Designing an antibody Fv against PqqD

The target is the pyrroloquinoline quinone biosynthesis peptide chaperone PqqD, from Actinomycetes.

Target sequence: MDSTDRPRLARHVRMTFCRTRQRHILQRPETVVVLNGSGADILALCDGRHTVAEIVAELGARYGTVPGDEVRRFLTRLVARRCVELTHG

Starting Fv, numbered sequentially along each chain: VH: EVKLEESGGGLVQAGGSMKLSCVASGFTFSNYYMNWVRQSPEKGLEWVAEIQIKKDNYATHYAESVKGRFSISRDDSRSTVYLQMNNLRAEDTGIYYCTRNEQYIGEPFEYWGQGTSVTVSS VL: DIVLTQSPASLAVSPGQRATISCRPSESSESISISEVNWFQQKPGQPPKLLIYAASNLESGVPARFTGSGSGTDFSLNIHPMEEDDIAMYFCQQNDITSYTFGGGTKLEIK

Computed backbone of the complex, before any changes:
């Protein structure tokens, strides 16, 4: 995953809060992915307009030091699960 | 390097209590959800309990088989997760592992400790 | 709650041959369906080690002879070619909305 990629949630994926688990989930028609910690905050910035570098910088401004390699790893895993798509011009 | 070390296991009488500890190193402990998973020859691997982080008010969840008897807690300043086990039963016998989830995805259990053995005698 | 049914309980495979392990999740009573399964290997005296996540994705450092496949209620782990280093217990695992569930395990041996 390149720092200039622009991630967004895939078309049929919705992020909702699950009261039973007390954390956010990503819903696809046939699967669910449970999010931990600040995973939902990362995905809230995944609008297809922010680059990965900009997302890391924004999270750093909000929370202090954020490991960019962990954010890229997270997004890469979600691309593999078809929950996130990359857009780039 | 991620490292998880469980301790506190041993032999205990049925109805008794025991507290397990798991000391973590090699990562920012306070950012990760932590779990206990146990293993016995009869039941295999069985998830026991989960504790979330400060952002989530340290929310906890338990397997039905241990609800009301076990309590998971954490001390972020010591990078340690605990499992308080009360009213122990023979079926609680097994190896207890602490595990760390992914930082942002609640699956899979990526790192495991070596485990601590718990034997509940009648 | 989900039950993960693994089969077979025990399997002996000759070196160089193919080992196939099945995992069948039960239907959940919840409206949201269950995530794809994960696969773990456990050698004697060691903790479980993640091999495959989300049905078919190989964990870093895991040999390519391990492959995962399947969807819905029918998942499998394939090992080809079988090597002596692969003698272990194998578990499937799945997240439910309310809990985490493991399969009963499959013991894999050299024939």
């Amino acid at each position: 995953m390149d720092s200039t990629d622009r991630p967004r949630l895939a078309r049929h994926v919705r992020m909702t809060f699950c009261r039973t688990r007390q954390r956010h989930i990503l819903q696809r028609p046939e699967t669910v992915v449970v999010l931990n910690g600040s995973g939902a905050d990362i995905l809230a910035l995944c609008d297809g307009r922010h680059t990965v570098a900009e997302i890391v910088a924004e999270l750093g401004a909000r929370y202090g030091t954020v490991p960019g390699d962990e954010v890229r790893r997270f997004l890469t895993r979600l691309v593999a699960r078809r929950c996130v798509e990359l857009t780039h011009g | 390097e991620v490292k998880l070390e469980e301790s506190g296991g041993g032999l205990v009488q049925a109805g008794g209590s025991m507290k397990l500890s798991c000391v973590a190193s090699g990562f920012t402990f306070s950012n990760y959800y932590m779990n206990w998973v146990r293993q016995s020859p009869e039941k295999g691997l069985e998830w026991v309990a989960e504790i979330q982080i400060k952002k989530d008010n340290y929310a906890t969840h338990y397997a039905e088989s241990v609800k009301g008897r076990f309590s998971i807690s954490r001390d972020d300043s010591r990078s340690t997760v605990y499992l308080q086990m009360n009213n122990l039963r023979a079926e609680d016998t097994g190896i207890y592992y602490c595990t760390r989830n992914e930082q942002y995805i609640g699956e899979p259990f990526e790192y495991w400790g070596q485990g601590t053995s718990v034997t509940v005698s009648s | 709650d989900i039950v993960l049914t693994q089969s077979p309980a025990s399997l002996a495979v000759s070196p160089g041959q193919r080992a196939t392990i099945s995992c069948r999740p039960s239907e959940s009573s919840e409206s949201i369906s269950i995530s794809e399964v994960n696969w773990f290997q456990q050698k004697p005296g060691q903790p479980p080690k993640l091999l495959i996540y989300a049905a078919s994705n190989l964990e870093s450092g895991v040999p390519a002879r391990f492959t995962g496949s399947g969807s819905g209620t029918d998942f499998s782990l394939n090992i080809h070619p079988m090597e002596e280093d692969d003698i272990a217990m194998y578990f499937c695992q799945q997240n439910d909305i309310t809990s985490y569930t493991f399969g009963g395990g499959t013991k894999l041996e050299i024939k």

All structures and binding outcomes here are computed predictions, and none has been measured.

1. Problem: The starting design is the first template. Its heavy-chain Gln103, in CDR-H3, only grazes target Asn36, Gly37 and Glu70. How does Gln103→Tyr fare? Solution: The mutant is inferior by the score, and the template stays. No reliable pose emerges, so contacts cannot explain the result.

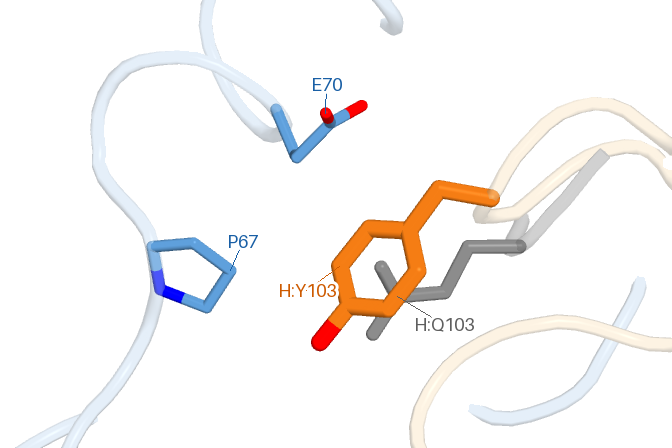
Heavy-chain Gln103→Tyr with target Pro67 and Glu70; close-ups show old side chains in gray, new ones in orange and target residues in blue. Only one of the repeated predictions is pictured each time, with dashes for its possible hydrogen bonds; the discussion ignores those that don't recur across predictions.

2. Problem: Heavy-chain Gln52 brushes target Arg23, light-chain Ser35 brushes target Thr31, and light-chain Asn95 has no steady contact. What follows from heavy-chain Gln52→Arg + Gln103→Met + light-chain Ser35→Gly + Asn95→Thr? Solution: The calculation favors this mutant, which becomes the template. Arg52 hydrogen-bonds to the backbone of target Arg21 and Gln22 and lies against Arg23 despite their like charges. Met103 rests on target Pro67 and Glu70, while Gly35 and Thr95 make only glancing contacts. The added bonds and packing may both help, but no mutation is tested alone.

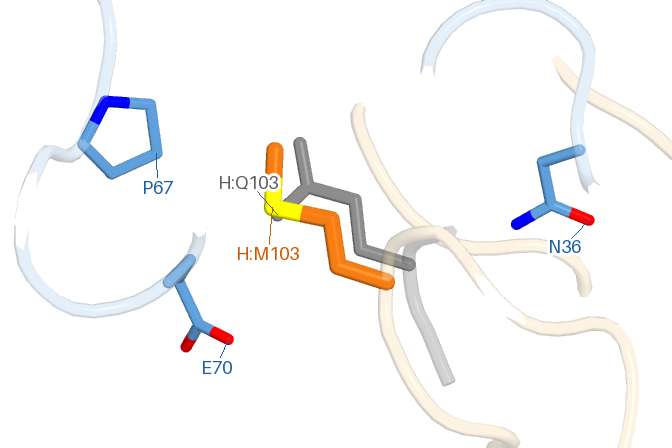
Heavy-chain Gln103→Met with target Asn36, Pro67 and Glu70.

3. Problem: Heavy-chain Glu102 forms a salt bridge with target Arg77, and light-chain Gly35 skims target Thr31 and Val32. What does Glu102→Tyr + Gly35→Gln do? Solution: It is strongly disfavored by the calculation and is dropped. Tyr102 lies against target Arg73 and Arg77, hydrogen-bonding to the latter, and Gln35 presses on Thr31 and Val32. Heavy-chain Arg52 loses its bonds to the target backbone. Removing an acid beside two arginines is a plausible cause, though either mutation could contribute.

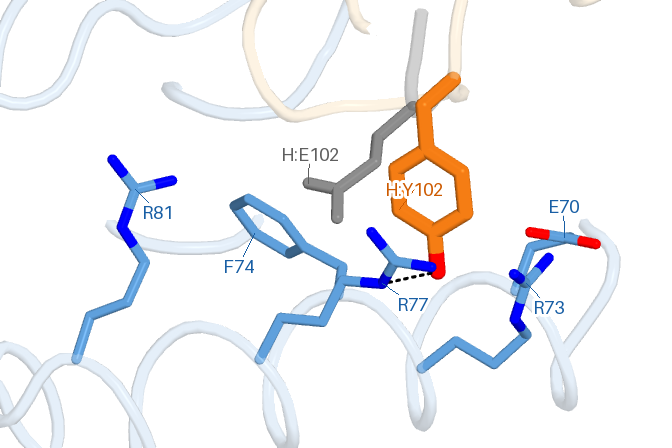
Heavy-chain Glu102→Tyr with target Glu70, Arg73, Phe74, Arg77 and Arg81.

4. Problem: Heavy-chain Ile105 sits against the target's helical Phe74, Leu78 and Arg81. How does Ile105→Ala compare? Solution: By the score it is inferior, so Ile105 stays. Ala105 instead touches target Val34 and pairs with its backbone, and the salt bridge from heavy-chain Glu50 to target Arg23 disappears. A methyl group is probably too small to fill the hydrophobic patch on the helix.

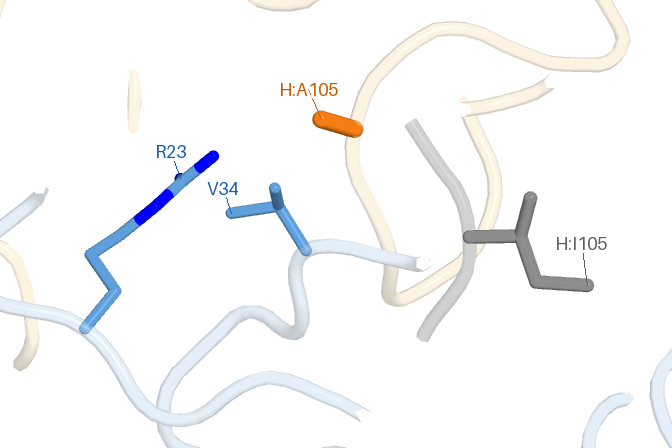
Heavy-chain Ile105→Ala with target Arg23 and Val34, the old binder laid onto the new pose.

5. Problem: Light-chain Ile97, in CDR-L3, contacts target Thr20. What happens with Ile97→Trp? Solution: The calculation disfavors it, and the template stands. Trp97 reaches target Cys18, Arg21, Ile25 and Val32. These broader contacts do not explain the decline, but they show that touching more is not necessarily better.

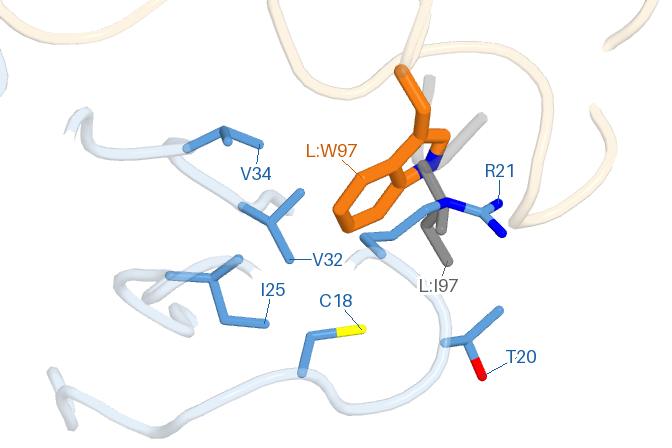
Light-chain Ile97→Trp with target Cys18, Thr20, Arg21, Ile25, Val32 and Val34.

6. Problem: Heavy-chain Tyr104 pairs backbones with target Asn36 and nestles among Ser38, Gly39, Ile42, Glu70, Val71 and Phe74. Heavy-chain Lys55 forms a salt bridge with target Asp41, and Met103 covers target Pro67 and Glu70. How does heavy-chain Lys55→Pro + Met103→Gly + Tyr104→Phe + light-chain Gly35→Ser fare? Solution: The mutant is far inferior by the score and is discarded. Its placement is uncertain. Losing a charge, a packing side chain and a hydroxyl could each matter, and their effects cannot be separated.

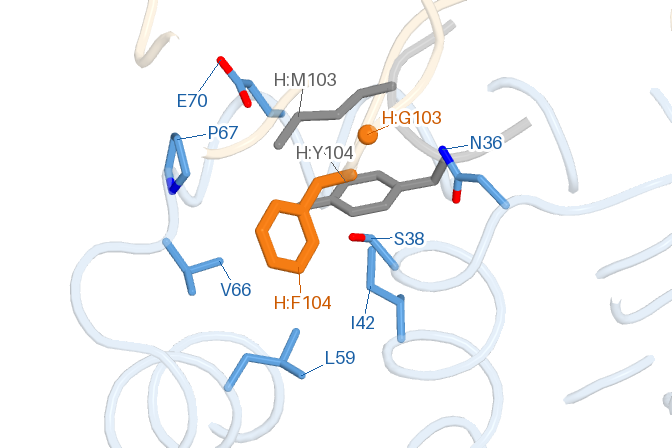
Heavy-chain Tyr104→Phe + Met103→Gly with target Asn36, Ser38, Ile42, Leu59, Val66, Pro67 and Glu70.

7. Problem: Heavy-chain Glu102 pairs with target Arg77 in the template. What is the effect of Glu102→Gln? Solution: The calculation strongly disfavors it, so Glu102 remains. No dependable pose is found. Glutamine has nearly the same shape but no charge, which suggests that the negative charge matters on this arginine-rich helix.

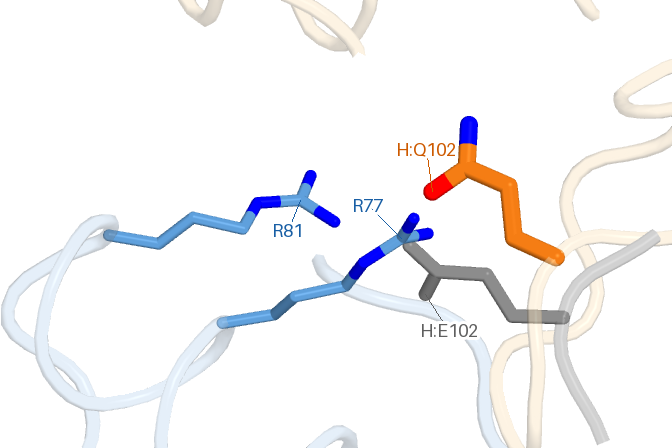
Heavy-chain Glu102→Gln with target Arg77 and Arg81.

8. Problem: Heavy-chain Asn101 has no lasting target contact, and Gly106 pairs backbones with the target's strand at Val34. What comes of Asn101→Asp + Gly106→Met? Solution: This mutant is superior by the score and becomes the template. Asp101 hydrogen-bonds to target Asn36. Met106 keeps the backbone bond and adds a side chain against target Arg23 and Val34. Target Arg77 gains a salt bridge from heavy-chain Glu107 and loses one from Glu110. Either mutation may help, since each adds contact where its predecessor offered little.

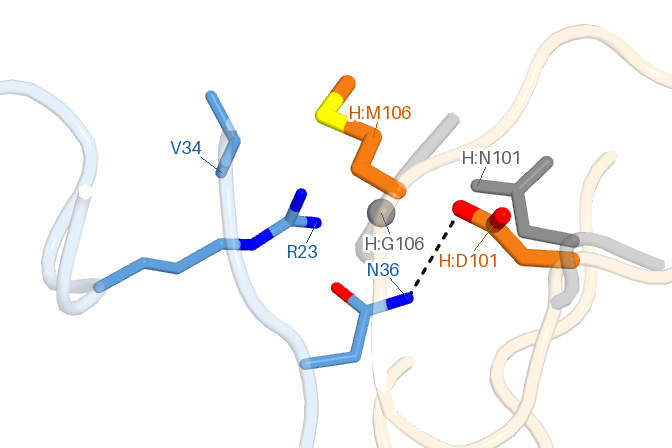
Heavy-chain Gly106→Met + Asn101→Asp with target Arg23, Val34 and Asn36.

9. Problem: Heavy-chain Asp101 bonds to target Asn36, and Tyr104 fills its pocket. Light-chain framework Tyr53 leans on target Arg77 and Arg81, and light-chain Asn57 on target Ala80. How does heavy-chain Asp101→Leu + Tyr104→Leu + light-chain Tyr53→Phe + Asn57→Asp compare? Solution: It is far inferior by the score, leaving the template unchanged. The complex cannot be modelled with confidence. Leucine can supply neither the aspartate's hydrogen bond nor the tyrosine's ring, but no single cause is isolated.

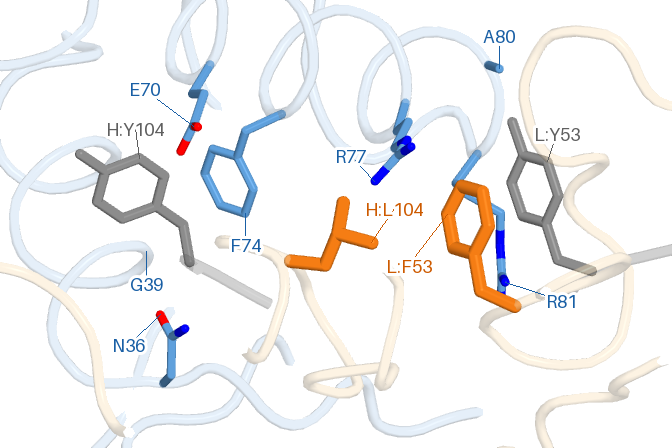
Heavy-chain Tyr104→Leu + light-chain Tyr53→Phe with target Asn36, Gly39, Glu70, Phe74, Arg77, Ala80 and Arg81.

10. Problem: Heavy-chain Glu102 now forms a salt bridge with target Arg73, lies near target Glu70 and bonds through its backbone to target Asn36. What does Glu102→Asp do? Solution: The calculation disfavors the mutant, and glutamate is kept. Asp102 makes the same contacts, so they offer no explanation. Its shorter reach may give a poorer geometry.

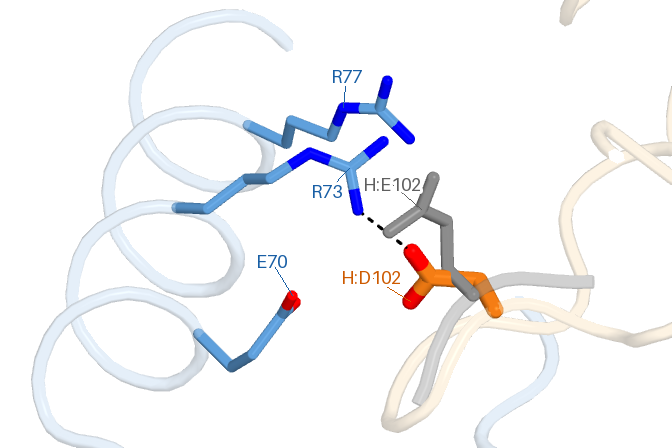
Heavy-chain Glu102→Asp with target Glu70, Arg73 and Arg77.

11. Problem: Heavy-chain Tyr104 lies among target Ile42, Glu70 and Phe74, while light-chain Ile34 pairs backbones with target Val32. What follows from Tyr104→Glu + Ile34→Val? Solution: Strongly disfavored by the calculation, this mutant is set aside. It yields no trustworthy pose. An acid probably suits a largely nonpolar pocket beside Glu70 poorly, although Val34 on the light chain may contribute.

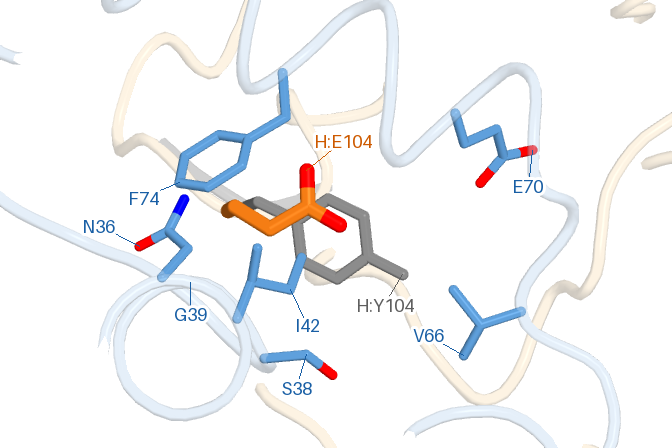
Heavy-chain Tyr104→Glu with target Asn36, Ser38, Gly39, Ile42, Val66, Glu70 and Phe74.

12. Problem: Heavy-chain Tyr33 contacts target Arg23 and Asn36 and bonds to the Gly37 backbone, while Tyr104 occupies its pocket. Light-chain Ala54 touches target Arg81, and light-chain Tyr100 grazes target Arg23. How does heavy-chain Tyr33→Gly + Tyr104→Leu + light-chain Ala54→Asp + Tyr100→Trp fare? Solution: The score rates it far inferior, so the template holds. Gly33 and Trp100 make no steady contact, and Leu104 retains only target Phe74. Asp54 gains a salt bridge with Arg81, apparently too little to offset the losses.

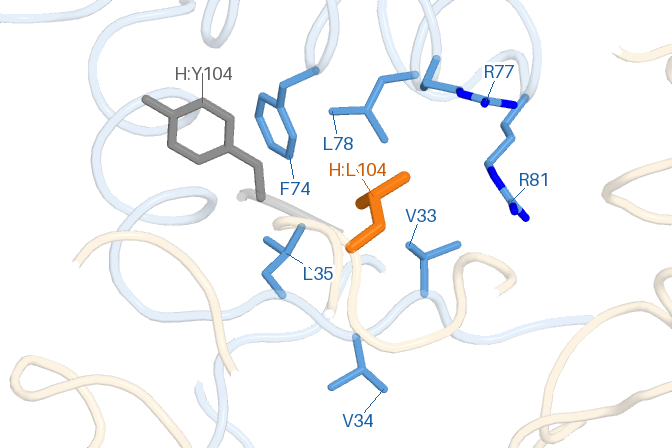
Heavy-chain Tyr104→Leu with target Val33, Val34, Leu35, Phe74, Arg77, Leu78 and Arg81, the old binder laid onto the new pose.

13. Problem: Heavy-chain Tyr33, in CDR-H1, touches target Arg23, Asn36 and Gly37. What is the effect of Tyr33→Ile? Solution: The mutant is favored by the calculation and becomes the template. Ile33 only brushes Arg23 and Asn36, and the bond to Gly37 is gone, so contacts do not explain the gain. A medium-sized hydrophobic side chain may fit better among the surrounding antibody loops.

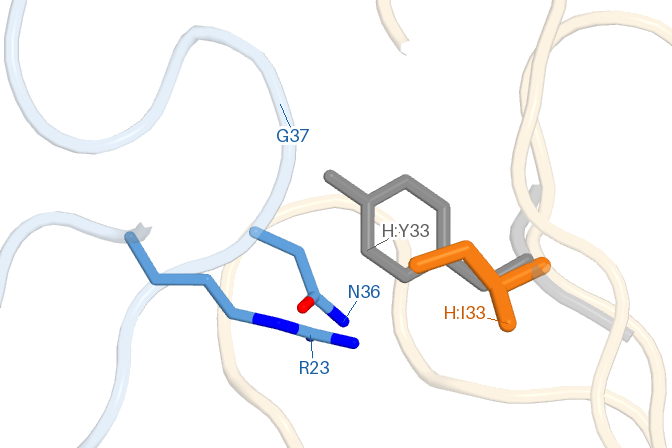
Heavy-chain Tyr33→Ile with target Arg23, Asn36 and Gly37.

14. Problem: Heavy-chain Glu50 forms a salt bridge with target Arg23, and Tyr104 still fills its pocket. What comes of Glu50→Ser + Tyr104→Phe? Solution: By the score the mutant is far inferior, and both mutations are dropped. Phe104 preserves the tyrosine's contacts, but Ser50 has no steady partner and heavy-chain Met106 loses touch with Arg23. Losing hold of that arginine is the likelier cause, though the missing hydroxyl may also matter.

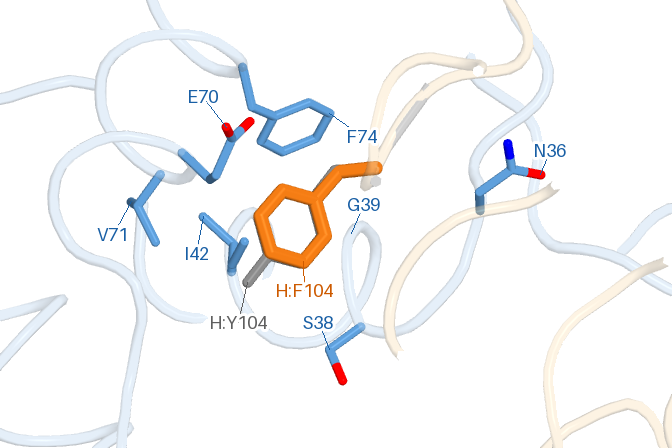
Heavy-chain Tyr104→Phe with target Asn36, Ser38, Gly39, Ile42, Glu70, Val71 and Phe74.

15. Problem: Heavy-chain Ile33 lightly touches target Arg23 and Asn36. How does Ile33→Thr compare? Solution: It is disfavored by the calculation, so isoleucine stays. Thr33 grazes only Asn36. Target Arg77 trades heavy-chain Glu107 for Glu102, and light-chain Ile34 loses its backbone bond to target Val32. The smaller, more polar threonine may support the neighboring loops less well.

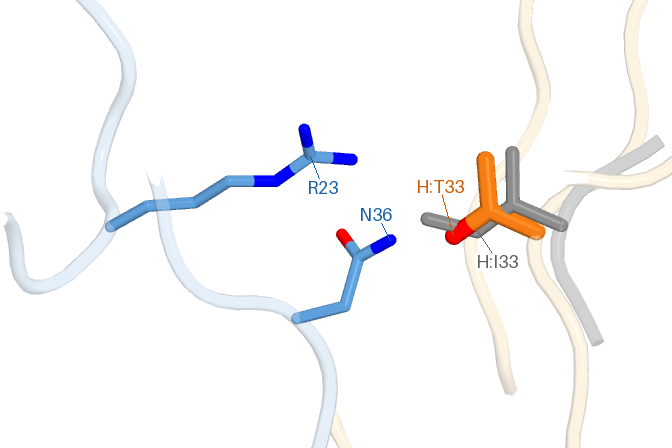
Heavy-chain Ile33→Thr with target Arg23 and Asn36.

16. Problem: Heavy-chain Glu50 pairs with target Arg23. On the light chain, Ser31 has no steady contact, Tyr53 covers target Arg77, Ala80 and Arg81, and Ile97 touches target Arg21. What does heavy-chain Glu50→Thr + light-chain Ser31→Tyr + Tyr53→Gln + Ile97→Gln do? Solution: The calculation strongly disfavors it, and the template remains. Tyr31 reaches target Thr20 and Arg21, and Gln53 hydrogen-bonds to Arg77 and Arg81, but Thr50 and Gln97 lose contact. The new bonds apparently cannot replace the salt bridge and packing given up.

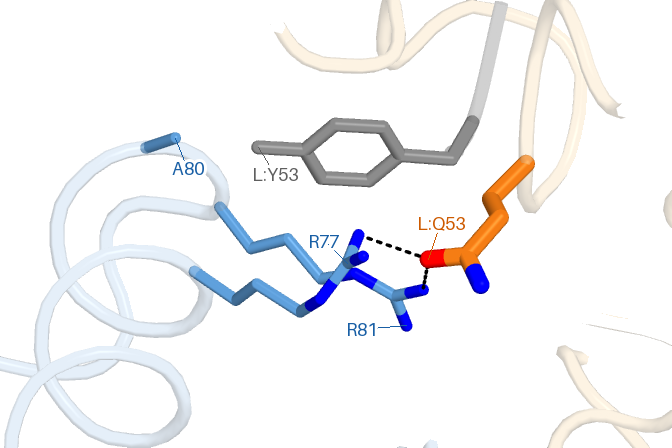
Light-chain Tyr53→Gln with target Arg77, Ala80 and Arg81.

17. Problem: Heavy-chain Tyr32 hydrogen-bonds to target Glu70, and light-chain Tyr53 spans target Arg77, Ala80 and Arg81. What happens with Tyr32→Ala + Tyr53→Phe? Solution: The mutant is far inferior by the score and is not kept. Ala32 loses contact, and Phe53 holds only Arg77. Heavy-chain Arg100 gains a salt bridge with Glu70, but heavy-chain Asp101 loses its bond to target Asn36. Either tyrosine could be helping to seat the Fv.

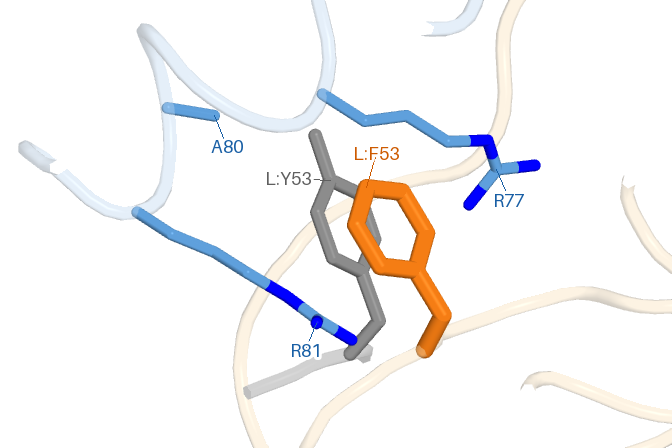
Light-chain Tyr53→Phe with target Arg77, Ala80 and Arg81.

18. Problem: Heavy-chain Tyr104 bonds to the target's Asn36 backbone and sets its ring among Gly39, Ile42, Val71 and Phe74. How does Tyr104→Asn fare? Solution: It is strongly disfavored by the calculation, and tyrosine stays. No convincing pose results. A small polar amide probably cannot fill this pocket, and here the mutation alone accounts for the decline.

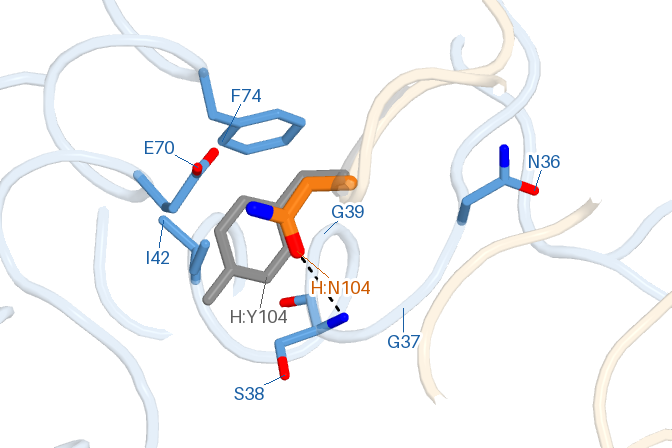
Heavy-chain Tyr104→Asn with target Asn36, Gly37, Ser38, Gly39, Ile42, Glu70 and Phe74.

The best design is mutant 13, which carries heavy-chain Tyr33→Ile + Gln52→Arg + Asn101→Asp + Gln103→Met + Gly106→Met + light-chain Ser35→Gly + Asn95→Thr. It is far superior to the starting design by the score, and its interface is predicted with confidence.

Final sequence: VH: EVKLEESGGGLVQAGGSMKLSCVASGFTFSNYIMNWVRQSPEKGLEWVAEIRIKKDNYATHYAESVKGRFSISRDDSRSTVYLQMNNLRAEDTGIYYCTRDEMYIMEPFEYWGQGTSVTVSS VL: DIVLTQSPASLAVSPGQRATISCRPSESSESISIGEVNWFQQKPGQPPKLLIYAASNLESGVPARFTGSGSGTDFSLNIHPMEEDDIAMYFCQQTDITSYTFGGGTKLEIK

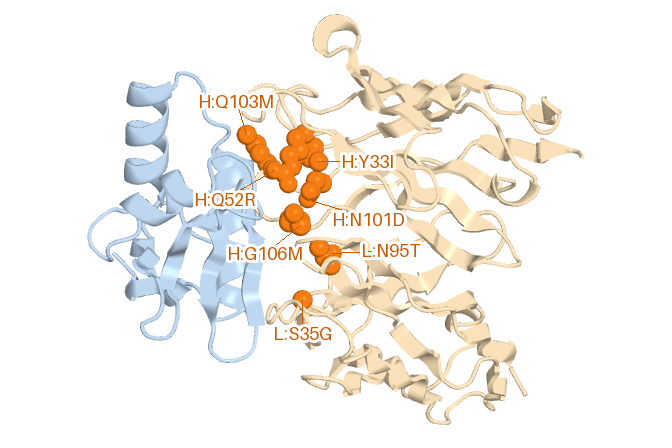
The final complex, with the target pale blue, the binder pale orange and side chains that differ from the start as orange spheres.

The predictions favor a binder whose CDR-H3 pairs with the target backbone at Val34 and Asn36 while filling the adjacent hydrophobic surface. That means tyrosine at heavy-chain 104 and a substantial nonpolar side chain, such as isoleucine, at 105. Met103, Met106 and Asp101 accompany improvements, though none is tested alone. At heavy-chain 33, isoleucine is preferred to tyrosine or threonine.

The calculations also favor acids facing the target's arginines: heavy-chain Glu102, Glu107 and Glu110 and light-chain Glu36 and Glu59 toward Arg73, Arg77 and Arg81, and heavy-chain Glu50 toward Arg23. Heavy-chain Tyr32 and light-chain Tyr53 appear worth keeping, although the evidence for them, as for Glu50, comes from combined mutations. The predictions argue against neutralizing or shortening heavy-chain Glu102, shrinking heavy-chain 104 or 105, and placing tyrosine at heavy-chain 103 or tryptophan at light-chain 97.